The target is a putative lumazine-binding protein from Pseudomonadota, or possibly one domain of it. Its site combined a helical surface with a neighbouring strand and the start of the chain. All structures and effects described here were predicted, and no binding was measured.

Target sequence: MNEIQTIATAINGYFDLMYEADDSRFPDVFHEASLIHGLREGKLTAWSASEFRDVMRNRPSPASLKSPRDQEILSIEHTLPDLASAKVRVRIGQIGFLDHLTYHRVDGKWLVTSKAFHVAQIFPTGS

Starting design, a 64-residue minibinder: VSRYRIVVLPSAEALTDEEIEAARERYLAAYGDEYELVSEEPFVDPRGRENVIFVFRRRDDDDD

Co-folded model of the target and the binder:
């Protein structure tokens, strides 16, 4: 599998984590040193990896709510052997997010080391 | 500005030719004015899901 396929596979794992919220998979997706920022209703959220993991533990997953699954990789940039970035769309319940993800290859694994998110879309109820 | 845009079409189990064609049309409509589609590369992820990597290259500005 070439490196773009490997990075795309890591991003598919990110989408699986966002949809299923399987806590045991969190360290397979996020490095423990990762930082997460997001802008929502004019307020900046800033979380460590452990804080974001707790947020995910304390909310029902989209899978448990049988939410529609809607996600897309908009771009991948791989310019150095161990550094990549991606822009993705991901639906969580009725909110569509745009995420900027920074990846590093650490011990042979592509892990998120930075996530910046923003609300991009609100889906109507029943869609 | 990046010379390449890489877009990936995942599905849960398998992609039909119709789904791939529809996605290609959508990406060409979205990006085709600035980018040329230069490759389509299918692969299967570890969960058995079919994906297609669409690689677009920015068209050269002839004024450069």
């Amino acid at each position: 599998m070439n490196e773009i396929q490997t990075i795309a596979t890591a991003i598919n794992g990110y989408f699986d984590l966002m949809y299923e919220a399987d806590d045991s998979r969190f360290p397979d997706v996020f490095h423990e040193a990762s930082l997460i920022h997001g802008l929502r209703e004019g307020k900046l959220t800033a979380w460590s990896a452990s804080e974001f993991r707790d947020v995910m533990r304390n909310r029902p997953s989209p899978a448990s709510l049988k939410s529609p699954r809607d996600q897309e990789i908009l771009s991948i940039e791989h310019t150095l052997p161990d550094l990549a970035s991606a822009k993705v769309r991901v639906r969580i319940g009725q909110i569509g997010f745009l995420d900027h993800l920074t990846y590093h290859r650490v011990d042979g694994k592509w892990l998120v080391t930075s996530k910046a998110f923003h609300v991009a879309q609100i889906f109507p109820t029943g869609s | 500005v990046s010379r390449y845009r890489i877009v990936v079409l995942p599905s849960a189990e398998a992609l039909t030719d119709e789904e791939i064609e529809a996605a290609r049309e959508r990406y060409l409509a979205a990006y085709g004015d600035e980018y040329e589609l230069v490759s389509e590369e299918p692969f299967v992820d570890p969960r058995g899901r079919e994906n297609v990597i669409f690689v677009f290259r920015r068209r050269d500005d002839d004024d450069d």

On the target, the helical surface ran from I4 to D16 and the strand from E72 to E77. Each candidate was made from the parent, meaning the best design so far, and compared with it. All changes were to the binder.

The first candidate was V8→D + F43→E. Binder V8, in the first strand, had packed against target A8 and I73 and shared a backbone hydrogen bond with the latter. Binder F43, in the second strand, had rested on target Q5 and A8. The variant was dropped, being predicted to bind far worse. No reliable complex emerged. Burying carboxylates in place of nonpolar groups was probably costly, though either change could have been responsible.

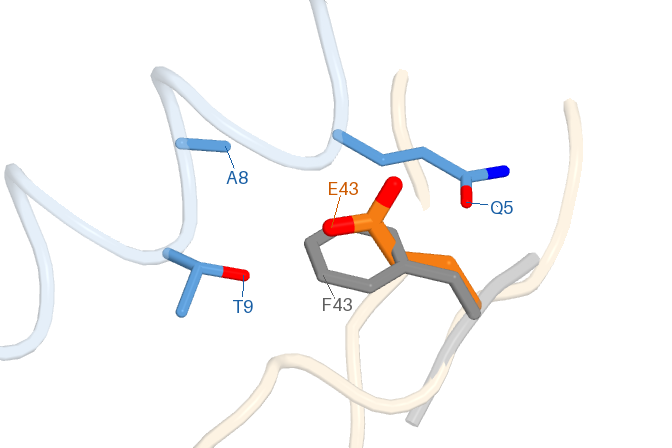
F43→E laid onto the parent's pose near target Q5, A8 and T9, with the old side chain gray, the new one orange and target residues blue. Each close-up shows one of several predicted models, with close polar atoms joined by dashes; the description keeps to bonds found in a majority of the models.

I6→V shortened a loop residue that had packed against target I4 and I76, with a backbone hydrogen bond to the latter. After this change, predicted affinity was lower, and the parent stayed. Valine kept both interactions with target I76 but lost target I4, suggesting that isoleucine's extra carbon was needed to span the two.

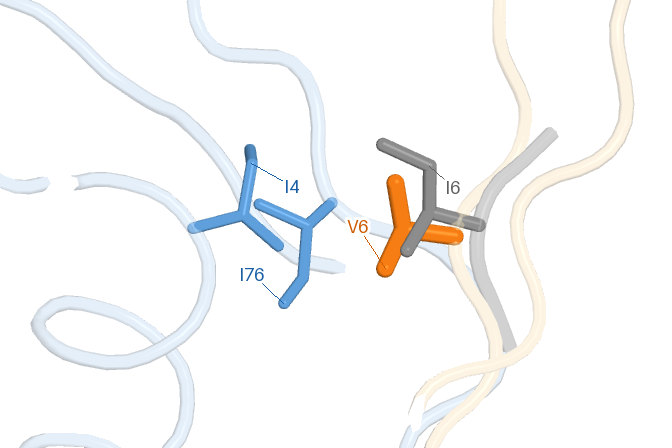
I6→V beside target I4 and I76.

P10→Q replaced a first-strand proline that had only grazed target N12. The variant's modelled grip was about the same as before, so it was not kept. Glutamine hydrogen-bonded to target N12 and Q71 and packed against target F15 and Q71. However, binder R5 lost its bond to the target L74 backbone, and binder V8 lost its packing on target A8. The gains and losses may have cancelled.

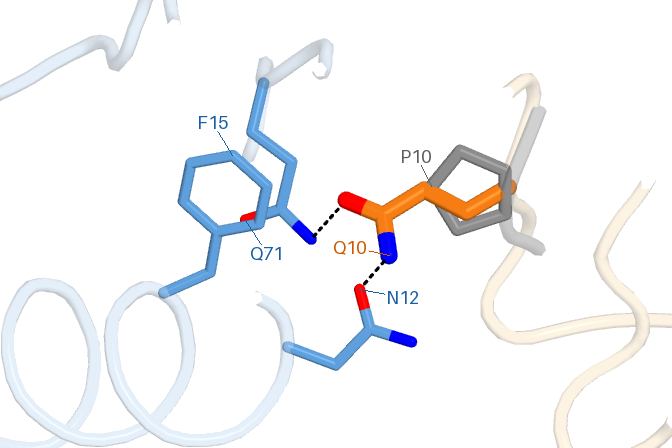
P10→Q with target N12, F15 and Q71.

V8→W put a large aromatic residue where valine had sat against target A8 and I73. The variant was dropped, with much weaker predicted binding. It had no dependable bound structure. The indole ring was probably too bulky for a spot so close to the paired backbones.

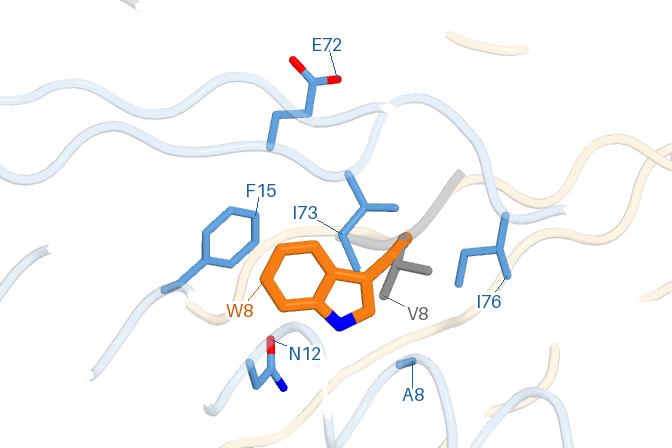
V8→W among target A8, N12, F15, E72, I73 and I76.

V8→I added just one carbon to the same valine, at its contact with target A8 and I73. Computed affinity was far lower afterwards, and the parent was retained. Again the binder could not be placed reliably. Since isoleucine is also nonpolar and beta-branched, the likely explanation was a space with almost no room to spare.

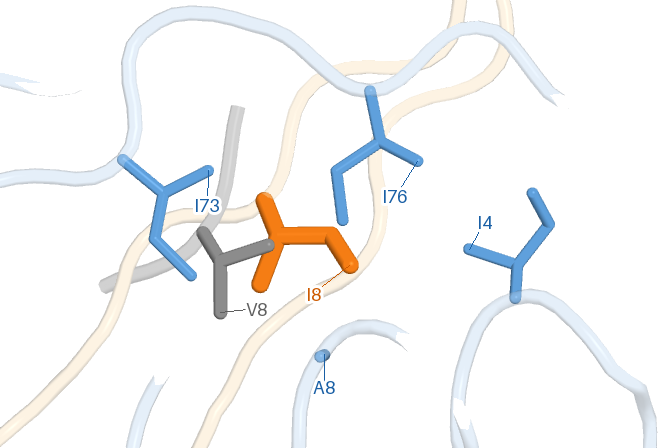
V8→I among target I4, A8, I73 and I76.

Y27→D + V44→T changed a helix tyrosine that had hydrogen-bonded to target E72 and a second-strand valine that had brushed target M1. The predicted grip was far looser than before, and neither change was kept. No trustworthy complex formed. Aspartate would have set a short, negative side chain near the target's glutamate, a plausible cause, but the threonine's share was unknown.

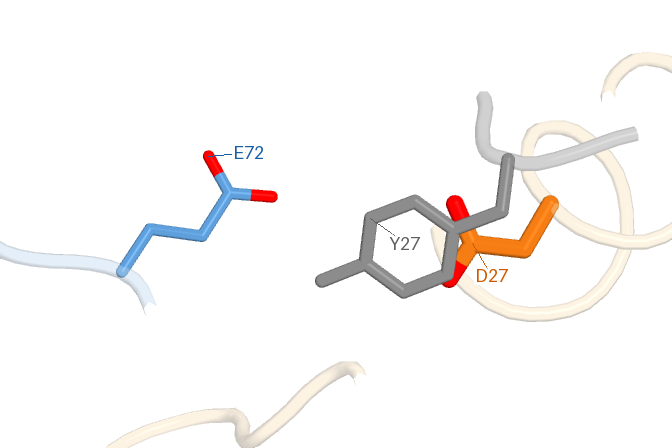
Y27→D near target E72.

V8→A + F43→Y trimmed the valine that had contacted target A8 and I73, and added a hydroxyl to the ring lying on target Q5 and A8. This variant was dropped, as it was expected to bind far worse. Its placement on the target was uncertain. Alanine may have left a cavity, or the hydroxyl may have fitted poorly against the target helix; the two effects could not be separated.

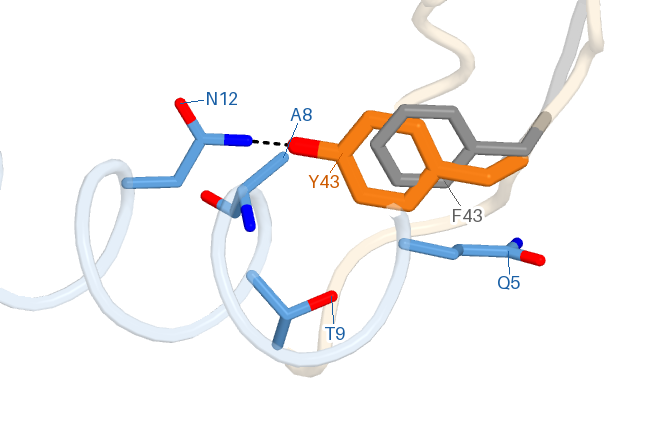
F43→Y beside target Q5, A8, T9 and N12.

D45→L replaced a second-strand aspartate that had hydrogen-bonded to target N12. After the change, modelled affinity was much lower, and the parent stood. No credible binding arrangement was found. Leucine cannot make side-chain hydrogen bonds and probably suited this polar spot badly, although the aspartate may also have supported the binder's adjacent turn.

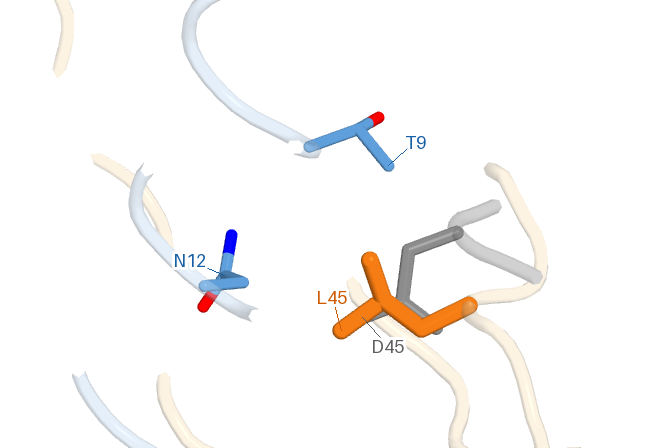
D45→L near target T9 and N12.

V7→P altered a loop residue that had lightly touched target E72, I73 and L74. The variant's predicted grip was tighter than before, and it became the parent. Proline packed against target L74. Binder I6 gained a backbone hydrogen bond to target S75, binder S2 bonded to target E77, and binder P10 packed on target E72, while binder R5 lost its bond to the target L74 backbone. Proline restricts backbone rotation, so it may have held this segment in a shape matching the target strand.

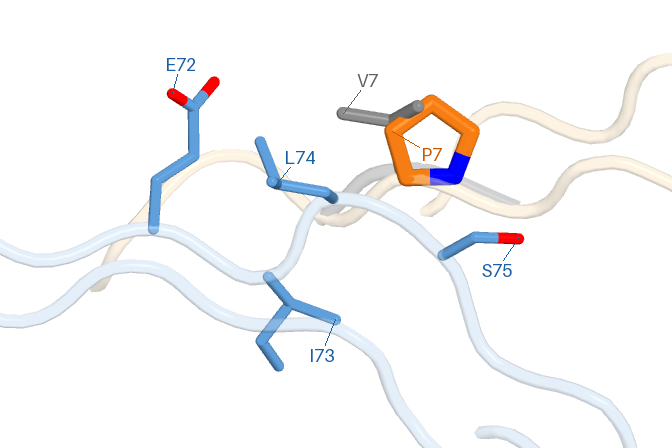
V7→P alongside target E72, I73, L74 and S75.

R5→Q + D62→A changed two loop residues. The arginine had by then only skimmed target S75, and the aspartate, in the binder's acidic tail, had no lasting target contact. The variant was a keeper, predicted to bind better, and both changes passed into the parent. Binder Q5 hydrogen-bonded to target S75, while binder A62 still made no consistent contact. The shorter, neutral amide plausibly suited the serine hydroxyl, but neither change was tested alone.

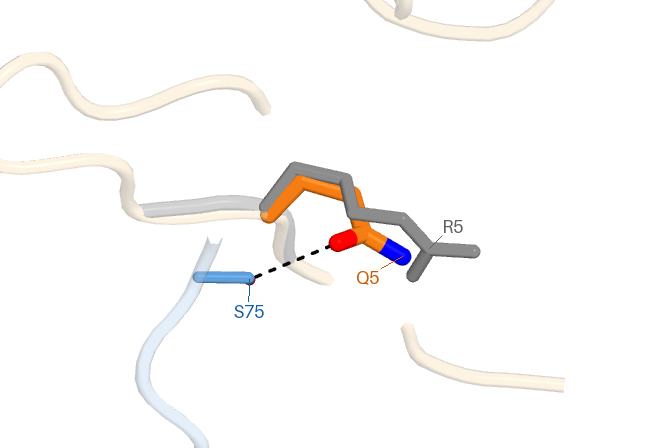
R5→Q next to target S75.

P10→N returned to the proline that lay in slight contact with target N12. With this change, computed affinity was about the same, and the parent kept its proline. Asparagine brushed target N12, F15, Q71 and I73 without a hydrogen bond or firm packing, which probably explained the lack of gain.

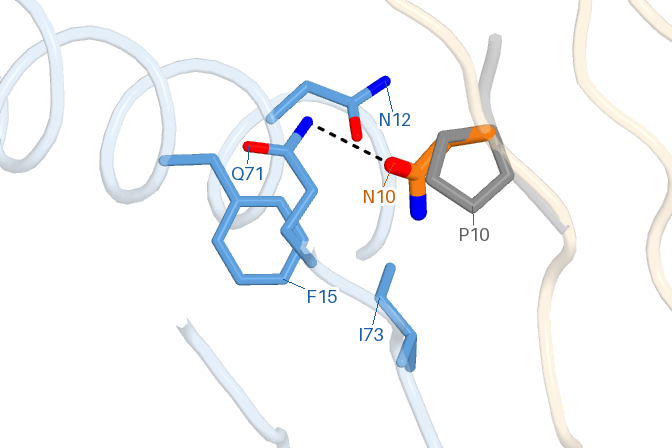
P10→N among target N12, F15, Q71 and I73.

Y4→F + R49→L changed a loop tyrosine that had grazed target E77 and a third-strand arginine that had formed a salt bridge with target D16, while lying near the like charge of target R69. The modelled grip was much looser than before, so the pair was discarded. No reliable complex was obtained. Losing the salt bridge probably outweighed any relief from repulsion, though the missing tyrosine hydroxyl could also have mattered.

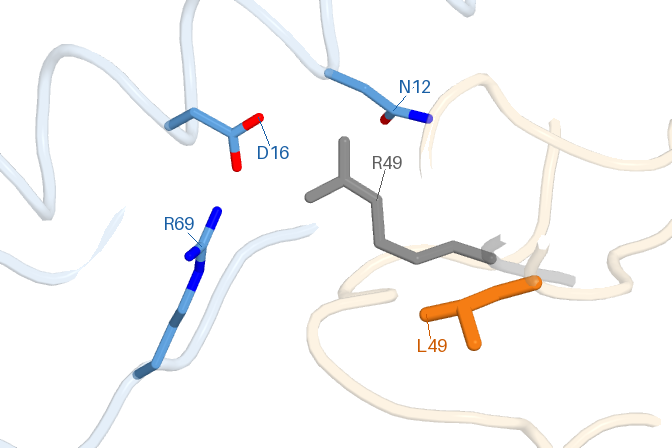
R49→L laid onto the parent's pose near target N12, D16 and R69.

R47→I replaced the binder's other arginine paired with target D16, this one in a loop. The variant was dropped, predicted to bind far worse. It found no convincing position on the target. This single change suggested that the acidic patch needed the arginine's reach and positive charge, and that binder R49 could not compensate.

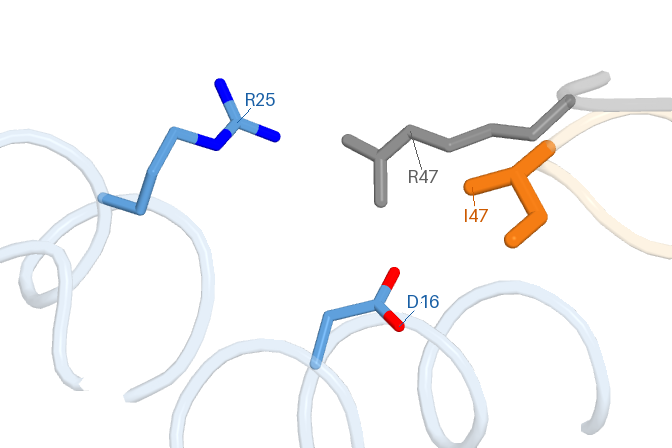
R47→I laid onto the parent's pose near target D16 and R25.

P10→S put a small hydroxyl side chain where proline had made its faint contact with target N12. After this change, predicted affinity was higher, and the variant became the parent. Serine hydrogen-bonded to target N12, while binder D45 gave up its bond to that residue and packed on target T9. Binder P46 moved from target T9 to M1, which binder F43 now also touched. Glutamine at position 10 had bonded to target N12 without benefit, so serine's advantage may have lain in doing so compactly, with the binder settling differently on the helix.

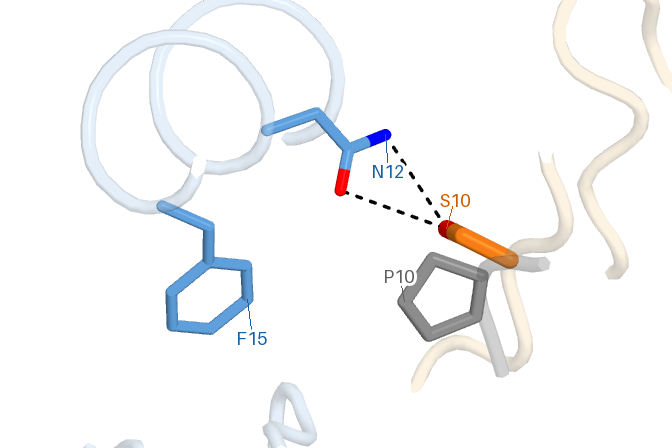
P10→S beside target N12 and F15.

P7→F + D45→L replaced the proline resting on target L74 and the aspartate now resting on target T9. The variant's expected grip was far looser than before, and it was set aside. No dependable bound structure resulted. D45→L alone had been very damaging in an earlier parent, so this candidate said little about phenylalanine itself.

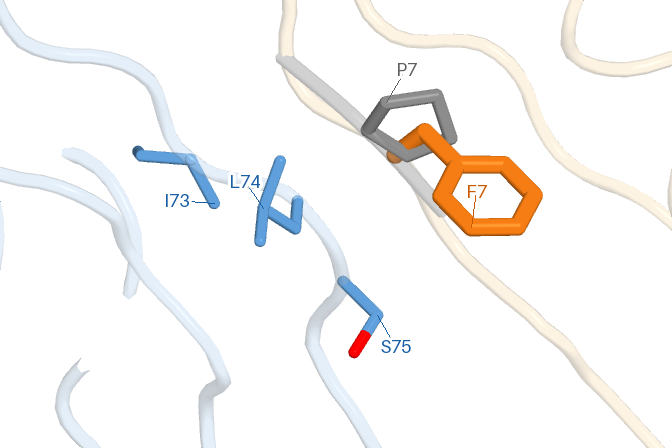
P7→F near target I73, L74 and S75.

P7→A changed only the proline that had packed against target L74. The variant was dropped, with far weaker computed binding. Alanine made only glancing contact with target I73 and L74, and both binder Q5 and the binder I6 backbone lost their hydrogen bonds to target S75. This supported the idea that the proline ring both supplied packing and positioned its neighbours.

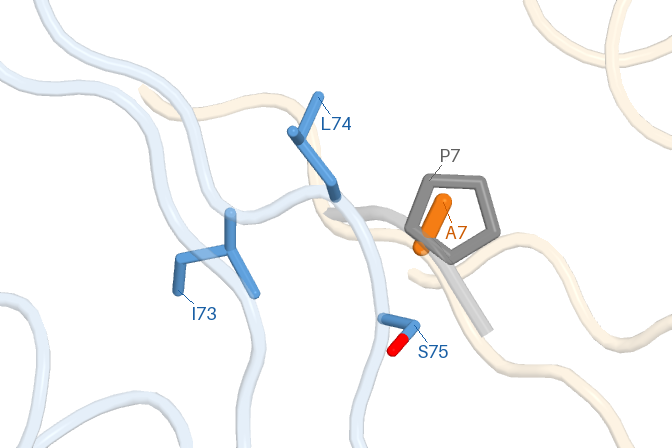
P7→A alongside target I73, L74 and S75.

P7→I + V8→M changed the proline on target L74 together with the valine on target A8 and I73. Afterwards, predicted affinity was far lower, and the parent remained. Binder I7 packed on target I4 and I76 instead, while binder M8 only brushed target E72 and I73 and lacked the backbone bond. Both hydrogen bonds to target S75 disappeared, as did binder Y27's packing on target E72. The segment seemed to have slipped out of alignment, through either change or both. Regained contacts from binder D45, P46 and R47 to target N12, T9 and D16, respectively, did not make up for it.

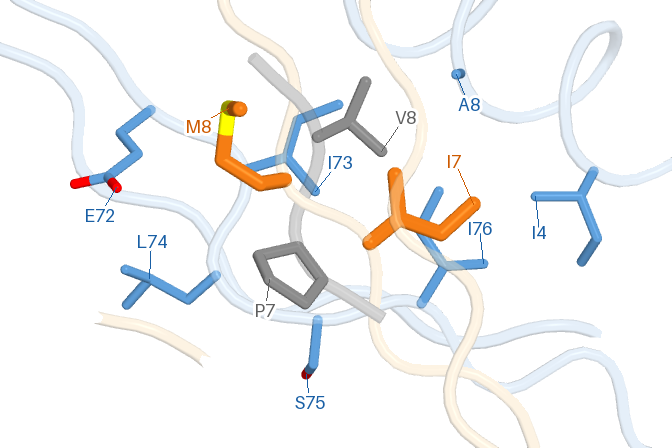
P7→I + V8→M among target I4, A8 and E72 through I76.

The best design overall carried R5→Q + V7→P + P10→S + D62→A. It was predicted to bind far better than the starting design, and its modelled interface was well defined.

Final sequence: VSRYQIPVLSSAEALTDEEIEAARERYLAAYGDEYELVSEEPFVDPRGRENVIFVFRRRDDADD

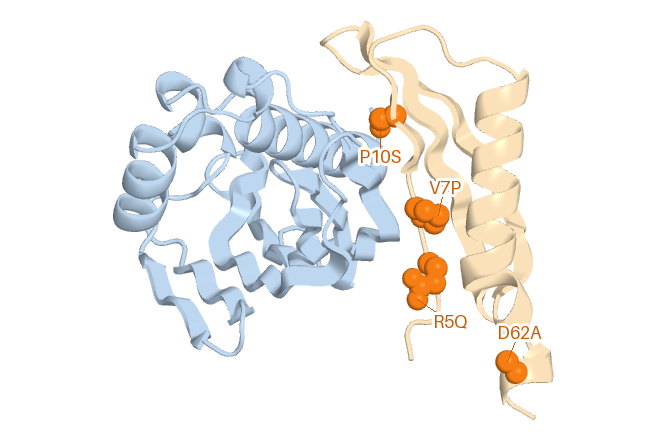
The whole final complex, with the target pale blue, the binder pale orange and side chains that differ from the start as orange spheres.

The predictions favored a binder segment closely fitted to the target strand, with backbone hydrogen bonds from binder positions 6 and 8 to target I76 and I73. The preferred side chains were isoleucine at 6 to reach target I4, proline at 7 against target L74, and valine at 8 against target A8 and I73. Compact serine at 10 suited target N12. Glutamine at 5 bonded to target S75, though its benefit was seen only together with D62→A.

Around this core, the predictions favored keeping aspartate at binder position 45 and arginine at 47, the latter opposite target D16. More tentatively, they supported binder R49 at that same aspartate, Y27 at target E72 and F43 on the target helix, each changed only in combination. Binder R26, Y31, E41, P46, N51 and I53 also made contacts but were never varied. The changes to avoid were enlarging binder V8 even slightly, shortening I6, giving up P7, and putting aliphatic side chains in place of the charged residues facing the target helix.